Mutations in a minibinder against a molybdopterin-dependent oxidoreductase

The target was a molybdopterin-dependent oxidoreductase, possibly a single domain of it.

Target sequence: MTPNNERVEQSVVVEGATPVTIPSSLAAAGEVSSVQVRSRRIGFECASGDWIEDDWTGVPLADLVDAASMPETTTHVRVESADGYCACIPMVDLMGSLVALDAVERPASDFPRFVSSSVGGPRALKHVVAVEPLALDAGENREDYEELWFEED

Starting binder sequence: MSLLRRIRRRVADAEIGDEVELEGATLTYNRVAGTVRFFTMRYGDRTFSMALADKAAAIRNDETDRVFRIDPDTPLEFDDLVDR

The predicted pose of the binder on its target:
């Protein structure tokens, strides 16, 4: 059997009082009893400025708040990438967000990917490894909890 | 007054489990996480899910998965949720 070198075999650990692990494959993710796999049409502007729009398949991030029993004080989630990047996402924006495991026109090597109809640019992280709750105070800036790649030239 | 402000006013005193009506929509307050309140909304024979924050809301059409994000300046109306 010829291995598929394009897909990263990376689980996503969703932190909370009852942590949930989302496997990297759709078949395995569909067997996790606390979540459902959904397909959504999502368009967003990526970090390059290009518009990406596709039919994404994965786990709605809003469902993971409940599944992992994130604290009631949670104001944001931090999405962390194996590449060393992280994005801080307000709770209100989770409704339009997925931890995507597949899409029609995207390379398998992108996944697991955070995608959102409410958030884009450098925050649409590839190779997601973790999602964790954050409780920011009113005077704090979400950007202080992020590490984002953007073009340096 | 924007849709966000009308919703926030209508549900200002709502408690979890309450069902309230606004402009032909029926809103059911399901839960809270942090400062974000979660509702089910029925309007125009459709069911929506809403996350309501202080200065923004996200409203998902449960049939199509389309998500509308609104702030105090967004000119969206209830009929737009069904028509789009």
């Amino acid at each position: 059997m010829t291995p598929n070198n394009e897909r990263v075999e990376q689980s996503v650990v969703v932190e909370g009082a009852t942590p949930v692990t989302i496997p990297s494959s759709l078949a395995a993710a569909g067997e996790v009893s606390s979540v459902q796999v959904r397909s959504r049409r999502i368009g967003f502007e990526c970090a390059s400025g290009d518009w990406i729009e596709d039919d994404w398949t994965g786990v709605p991030l809003a469902d993971l708040v409940d599944a992992a029993s994130m604290p009631e004080t949670t104001t944001h989630v931090r999405v962390e990438s194996a590449d060393g990047y992280c994005a801080c996402i307000p709770m209100v924006d989770l409704m339009g967000s997925l931890v995507a495991l597949d899409a029609v026109e995207r390379p398998a090597s992108d996944f697991p990917r955070f995608v959102s109809s409410s958030v884009g640019g450098p925050r649409a992280l590839k190779h997601v490894v973790a999602v964790e709750p954050l409780a920011l105070d009113a005077g704090e800036n979400r950007e202080d909890y992020e590490e984002l790649w953007f073009e340096e030239d | 007054m924007s849709l966000l402000r009308r919703i926030r006013r209508r549900v200002a005193d709502a408690e979890i489990g309450d069902e309230v009506e606004l402009e032909g929509a029926t809103l059911t307050y399901n839960r809270v996480a942090g400062t974000v309140r979660f509702f089910t909304m029925r309007y125009g024979d459709r069911t929506f899910s809403m996350a309501l924050a202080d200065k923004a809301a996200a409203i998902r059409n449960d049939e199509t998965d389309r998500v509308f994000r609104i702030d105090p300046d967004t000119p969206l109306e209830f009929d737009d949720l069904v028509d789009r």

All structures and binding effects described here are computational predictions, and none was measured.

Trial 1 applied F38W+M50V+A56W to the starting binder, the initial template. F38 rested on the target's M95, which M50 only grazed, and A56 lay at the edge of the target's V92. The combination was computed to be unfavorable. W38 spread across the target's A62, M91 and M95, and W56 reached V92, but the binder's A51, R60 and V67 each lost a contact. The bulky rings may have gained their contacts at the expense of the surrounding fit.

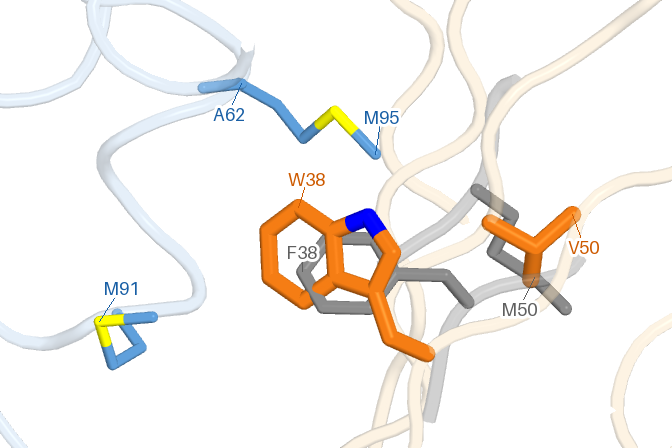
F38W and M50V near the target's A62, M91 and M95, with old side chains in gray, new ones in orange and target residues in blue. Dashes in these pictures mark polar contacts in a single prediction; the text follows the consensus of the predictions, so the two can differ.

Trial 2 made A58V+R60M+D65H. A58 and R60 both touched the target's M95, and R60 sat near the like-charged target residue R40, with which D65 formed a salt bridge. The modelled interface deteriorated. The binder shifted, bringing M60 to the target's P90 and H65 to T75, H76 and L136, while the backbone hydrogen bond from the binder's G34 to the target's E72 broke. Replacing both charged residues near R40 may have loosened the original placement.

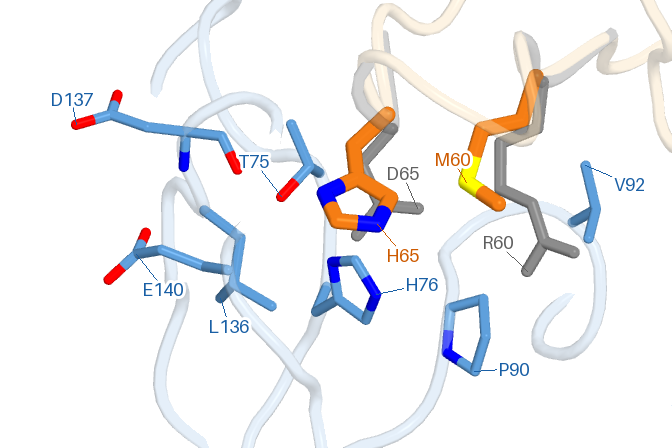
D65H and R60M, with the old binder laid onto the new pose, and the target's T75, H76, P90, V92, L136, D137 and E140.

In trial 3, A53D+A58V+D83R changed alanines touching the target's V92 and M95, respectively, and a helical residue with no consistent target contact. This set was predicted to stabilize the complex and became the template. D53 stayed against V92, and V58 covered V92, D93 and M95. The binder's backbone hydrogen bonding moved from G34 with the target's E72 to T35 with T74, and D65 lost its salt bridge. Valine plausibly filled the hydrophobic patch better than alanine, although trial 2 showed that it did not guarantee a gain.

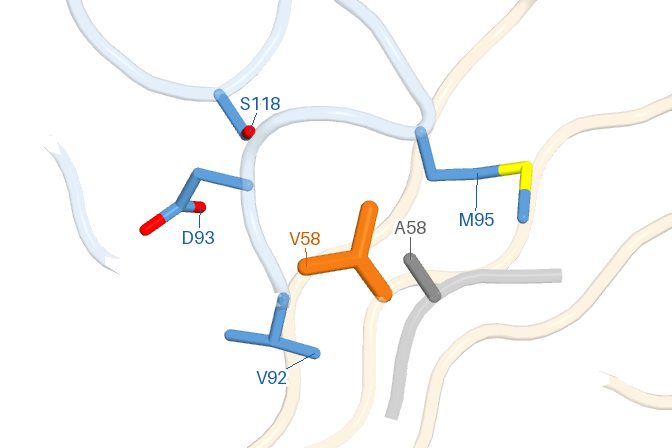
A58V beside the target's V92, D93, M95 and S118.

Trial 4, L52M+K55M, altered two peripheral residues, which brushed the target's V92 and A138, respectively. The pair was expected to hurt considerably. M52 remained marginal, M55 had no stable partner, and the binder's T35 lost its hydrogen bonds to the target's T74. That loss may have mattered, but the mutated residues' own contacts did not explain it.

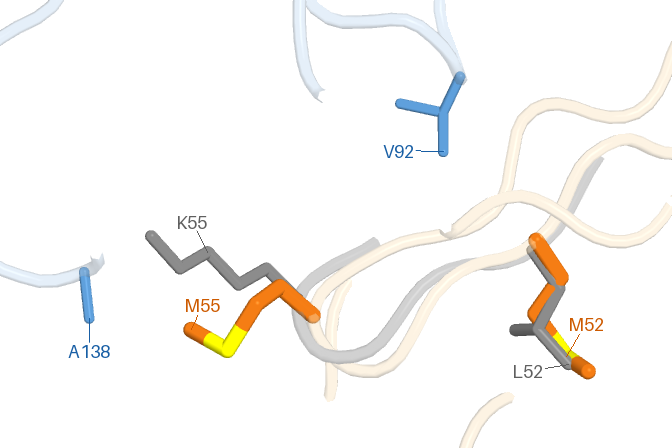
L52M and K55M with the target's V92 and A138.

Trial 5 introduced V36A+L52I. V36, on the binder's third strand, lay against the target's M91 and V92, while L52, on the fourth, skimmed V92. The modelled interface improved greatly, and both mutations were carried forward. A36 kept both partners and I52 stayed peripheral, but the binder's R31 gained a salt bridge to the target's D63 and a hydrogen bond to the A62 backbone. A smaller residue at 36 may have let the sheet settle against the target's helices, though isoleucine's preference for strands could also have contributed.

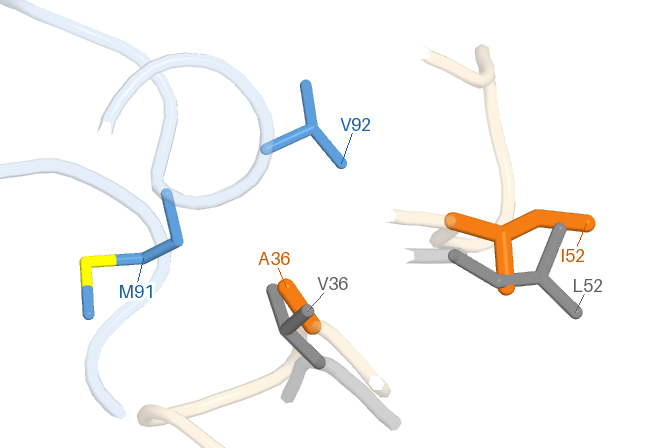
V36A and L52I next to the target's M91 and V92.

Trial 6 combined F38L+A51V+V58A. F38 contacted the target's A62 and M95, and both A51 and V58 met V92 and M95. The result was computed to be strongly unfavorable. V51 and A58 kept those partners, but L38 made no lasting contact, the binder moved, and its R31 lost the links to A62 and D63. Leucine probably could not replace the broad face of the ring, although the redistributed bulk at 51 and 58 may have shared the blame.

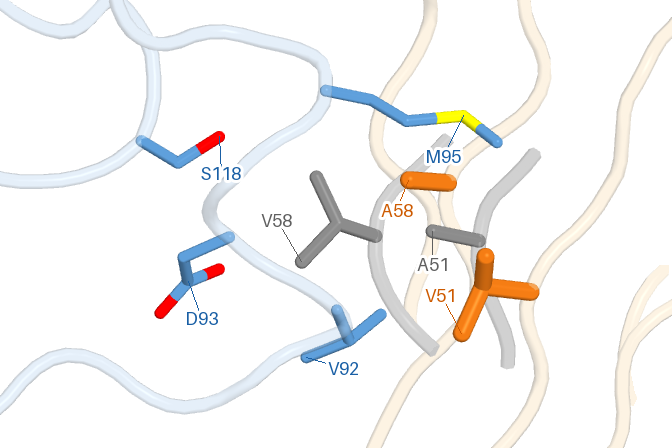
V58A and A51V with the target's V92, D93, M95 and S118.

V32Y+A36L+I52T followed in trial 7. V32 had slight contact with the target's D66, A36 sat against M91 and V92, and I52 grazed V92. These mutations were predicted to destabilize the complex substantially. Y32 hydrogen-bonded to the target's E72, and L36 retained its partners, but the binder's R31 came away from A62 and its A51 from V92. The pattern suggested that a larger residue at 36 propped the surfaces apart.

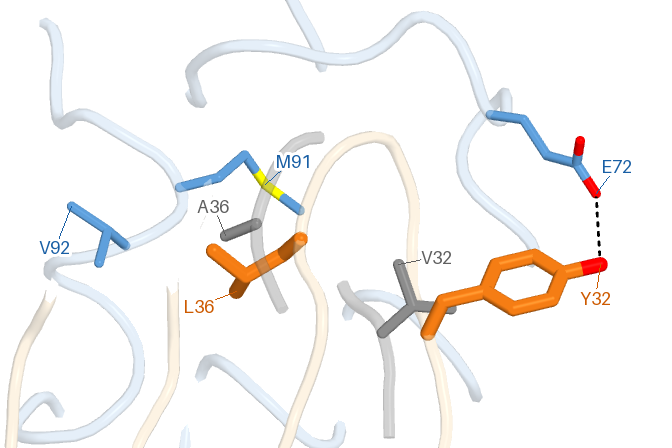
A36L and V32Y near the target's E72, M91 and V92.

Trial 8 tested A33L+T35V+G44A. A33 just reached the target's V65 and M91, T35 touched T73 and hydrogen-bonded to the T74 backbone, and G44 had no regular partner. The set was expected to help and became the new template. L33 lay against the target's A62 and D66, while the binder's R31 left A62. V35 kept the backbone-to-backbone bond with T74 and nestled against T74 and T75, and A44 remained outside the interface. Added nonpolar contact at 33 and 35 was the likeliest benefit.

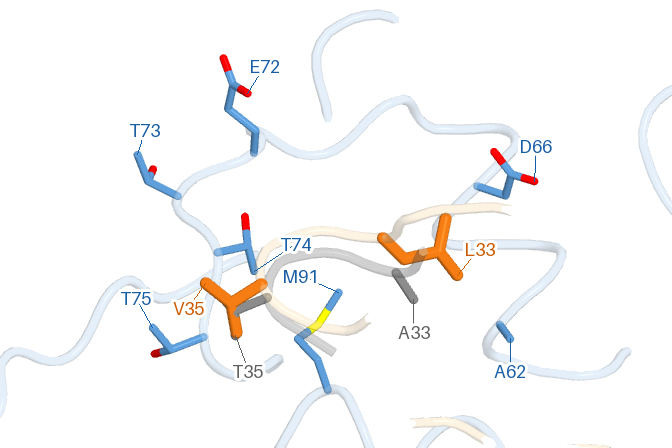
T35V and A33L with the target's A62, D66, E72, T73, T74, T75 and M91.

Trial 9 made V58Y+D65E. V58 was surrounded by the target's V92, D93, M95 and S118, while D65 lay against R40 and R41 and hydrogen-bonded to the R41 backbone. The pair was computed to be highly unfavorable. No reliable binding arrangement emerged, so the new contacts could not be read. Tyrosine may have been too large for the enclosed site, but an effect of the longer glutamate could not be excluded.

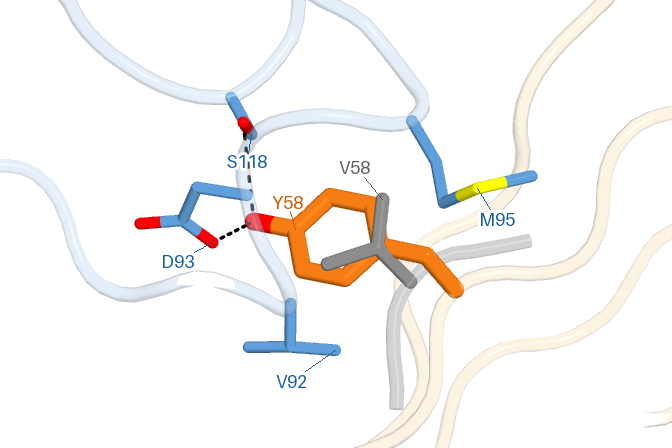
V58Y and the target's V92, D93, M95 and S118.

In trial 10 the mutations were R31F+M50F+R60K. R31 formed salt bridges with the target's D63 and D66, M50 brushed M95, and R60 leaned on R40 and M95. The modelled interface worsened. F31 found no consistent partner, F50 stayed marginal, and K60 lost the packing with R40 while remaining near its positive charge. Giving up the pairing with the target's acidic helix was the most apparent cost.

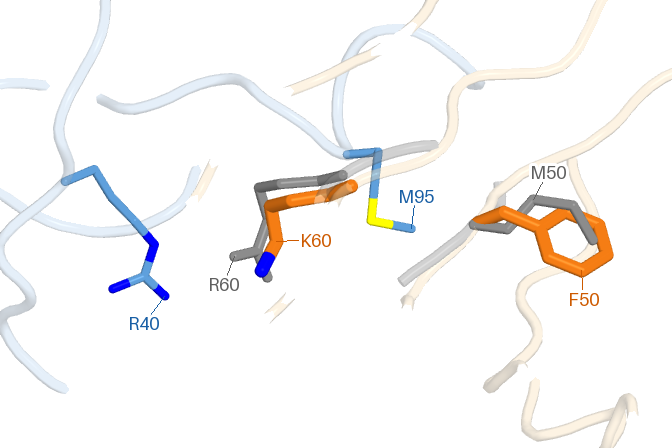
R60K and M50F near the target's R40 and M95.

Trial 11 brought together A36Q+F38L+M50Q. A36 faced the target's M91 and V92, F38 spanned A62 and M95, and M50 made only glancing contact with M95. Together they were predicted to destabilize the complex. Q36 hydrogen-bonded to the backbone of M91 and V92, but L38 and Q50 hardly reached M95, and the binder's R31 lost its salt bridge to D63. The new hydrogen bonds apparently did not make up for the lost aromatic packing and charge pair.

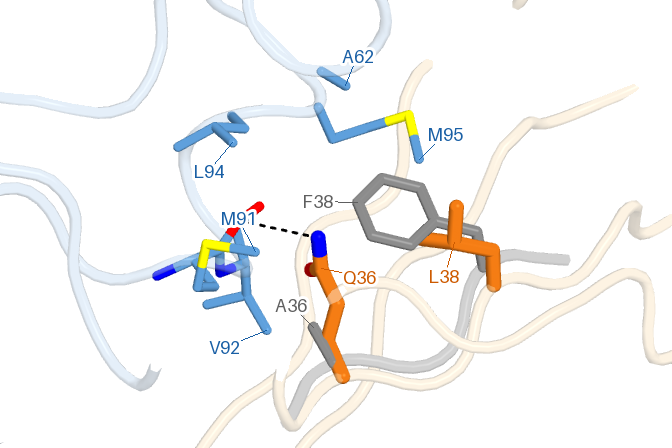
A36Q and F38L with the target's A62, M91, V92, L94 and M95.

Trial 12 consisted of L33I+V35S+D65L. L33 touched the target's A62 and D66, V35 met T74 and T75, and D65 engaged R40 and R41. This combination was expected to hurt. I33 added contacts with the target's V65 and M91, and S35 exchanged packing against T74 for another hydrogen bond to it. L65 touched only R41, without the hydrogen bond. Removing an acid beside two target arginines, along with nonpolar surface at 35, probably outweighed the additions.

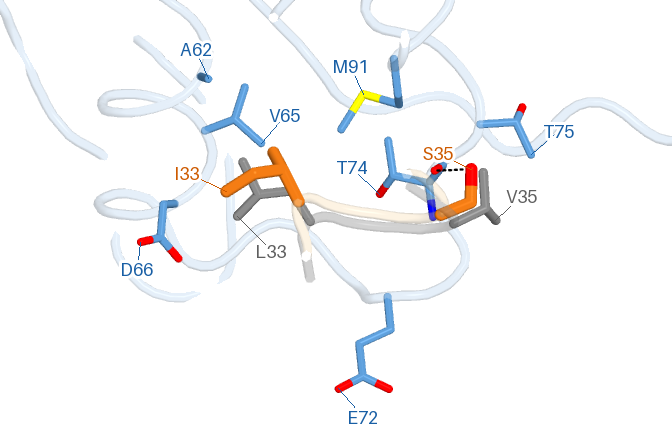
V35S and L33I with the target's A62, V65, D66, E72, T74, T75 and M91.

For trial 13, L33Q+G34Y replaced the leucine against the target's A62 and D66 and a loop glycine that lightly touched P71, E72, T74 and M91. The modelled interface deteriorated sharply. Q33 hydrogen-bonded to D66, and Y34 made extensive contact with the target's loop and with V65 and M91. However, the binder's R31 lost both salt bridges and its V35 lost the backbone bond to T74. Accommodating the ring probably displaced these neighboring anchors.

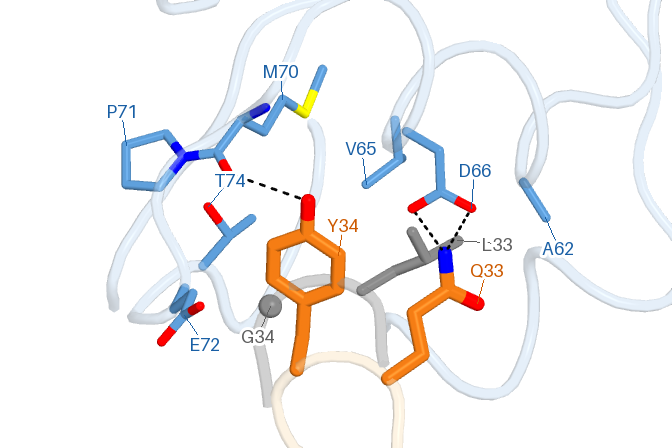
G34Y and L33Q near the target's A62, V65, D66, M70, P71, E72 and T74.

Trial 14 changed the same stretch with R31D+L33W+G34N. R31 paired with the target's D63 and D66, L33 rested on A62 and D66, and G34 skirted the loop around E72. A large destabilization of the complex was predicted. D31 had no stable contact, W33 lay against the target's V65, M70, E72 and M91, and N34 hydrogen-bonded to the E72 and T73 backbone. The binder's V35 lost its hold on T74 and T75. Aspartate was likely repelled by the acidic helix, while the larger residues seemed to disturb the loop pairing.

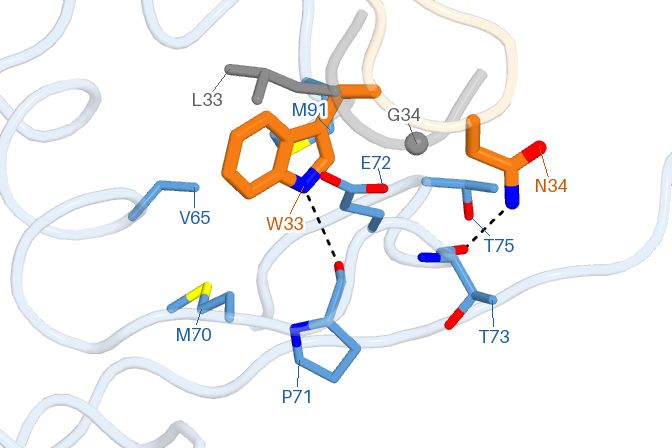
L33W and G34N, with the old binder laid onto the new pose, and the target's V65, M70, P71, E72, T73, T75 and M91.

Trial 15 was A36L+F38H+R69Q. A36 adjoined the target's M91 and V92, F38 covered A62 and M95, and R69 formed a salt bridge with D93. The set was computed to be very unfavorable. L36 kept its partners, H38 retained only M95, and Q69 scarcely touched D93. The binder's S49, A51 and D53 also lost contacts with M95 or V92. As in trial 7, leucine at 36 may have lifted the neighboring strand, here compounded by a more polar ring and a lost charge pair.

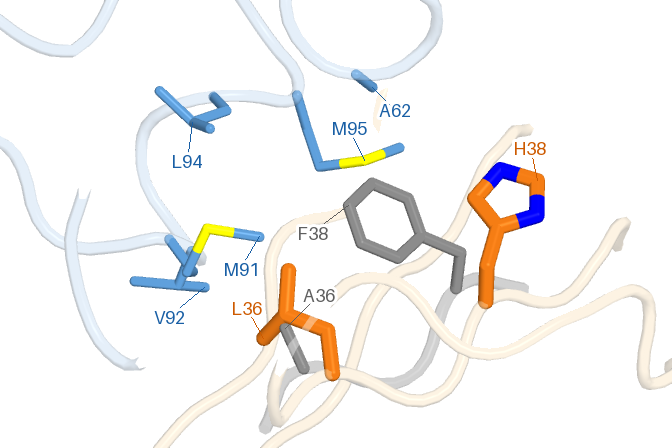
A36L and F38H beside the target's A62, M91, V92, L94 and M95.

Trial 16 tried V35A+S49N+D65G. V35 lay against the target's T74 and T75, S49 against M95, and D65 against R40 and R41. The mutations were expected to hurt. A35 preserved the backbone bond but lost the packing with T74, N49 still touched M95, and G65 no longer engaged the target. Trimming side chains at 35 and 65 likely removed useful contact without adding any.

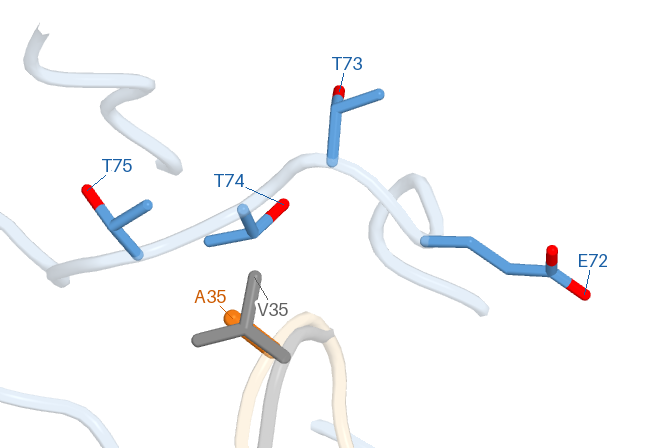
V35A with the target's E72, T73, T74 and T75.

The best design overall came from trial 8 and carried A33L+T35V+V36A+G44A+L52I+A53D+A58V+D83R. Its interface was modelled with confidence, and its predicted binding was far better than that of the starting binder.

Final binder sequence: MSLLRRIRRRVADAEIGDEVELEGATLTYNRVLGVARFFTMRYADRTFSMAIDDKAAVIRNDETDRVFRIDPDTPLEFDDLVRR

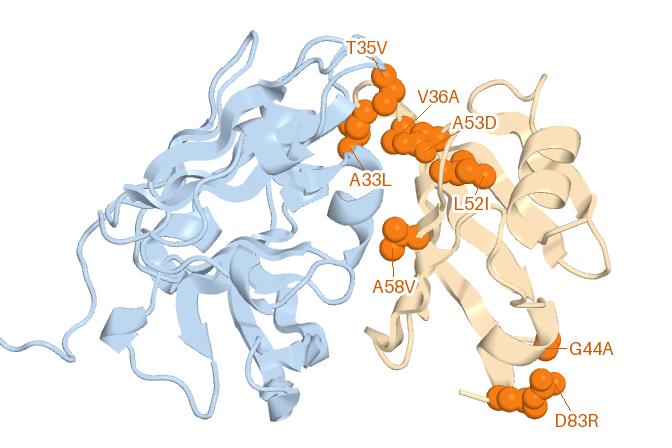
The whole final complex, with the target in pale blue, the binder in pale orange and side chains that differ from the start as orange spheres.

Because mutations always came in groups, the preferences at single positions remained inferences. The predictions favored a binder sheet fitted closely over the target's M91, V92 and M95, with alanine at 36, phenylalanine at 38, small residues at 49 and 51, and valine at 58. Beside this patch they favored leucine at 33 against the target's A62 and D66, glycine at 34, and valine at 35 with its backbone bonded to the target's T74. At the rim they favored the binder's R31 facing the target's D63 and D66, its R69 facing D93, and its D65 beside R40 and R41, with R60 retained despite the nearby like charge. They weighed against added bulk at 34 and 36, tyrosine at 58, replacement of F38 and removal of the rim charges. New contacts were generally not worth having when they came at the cost of the R31 salt bridges or the fit against V92 and M95.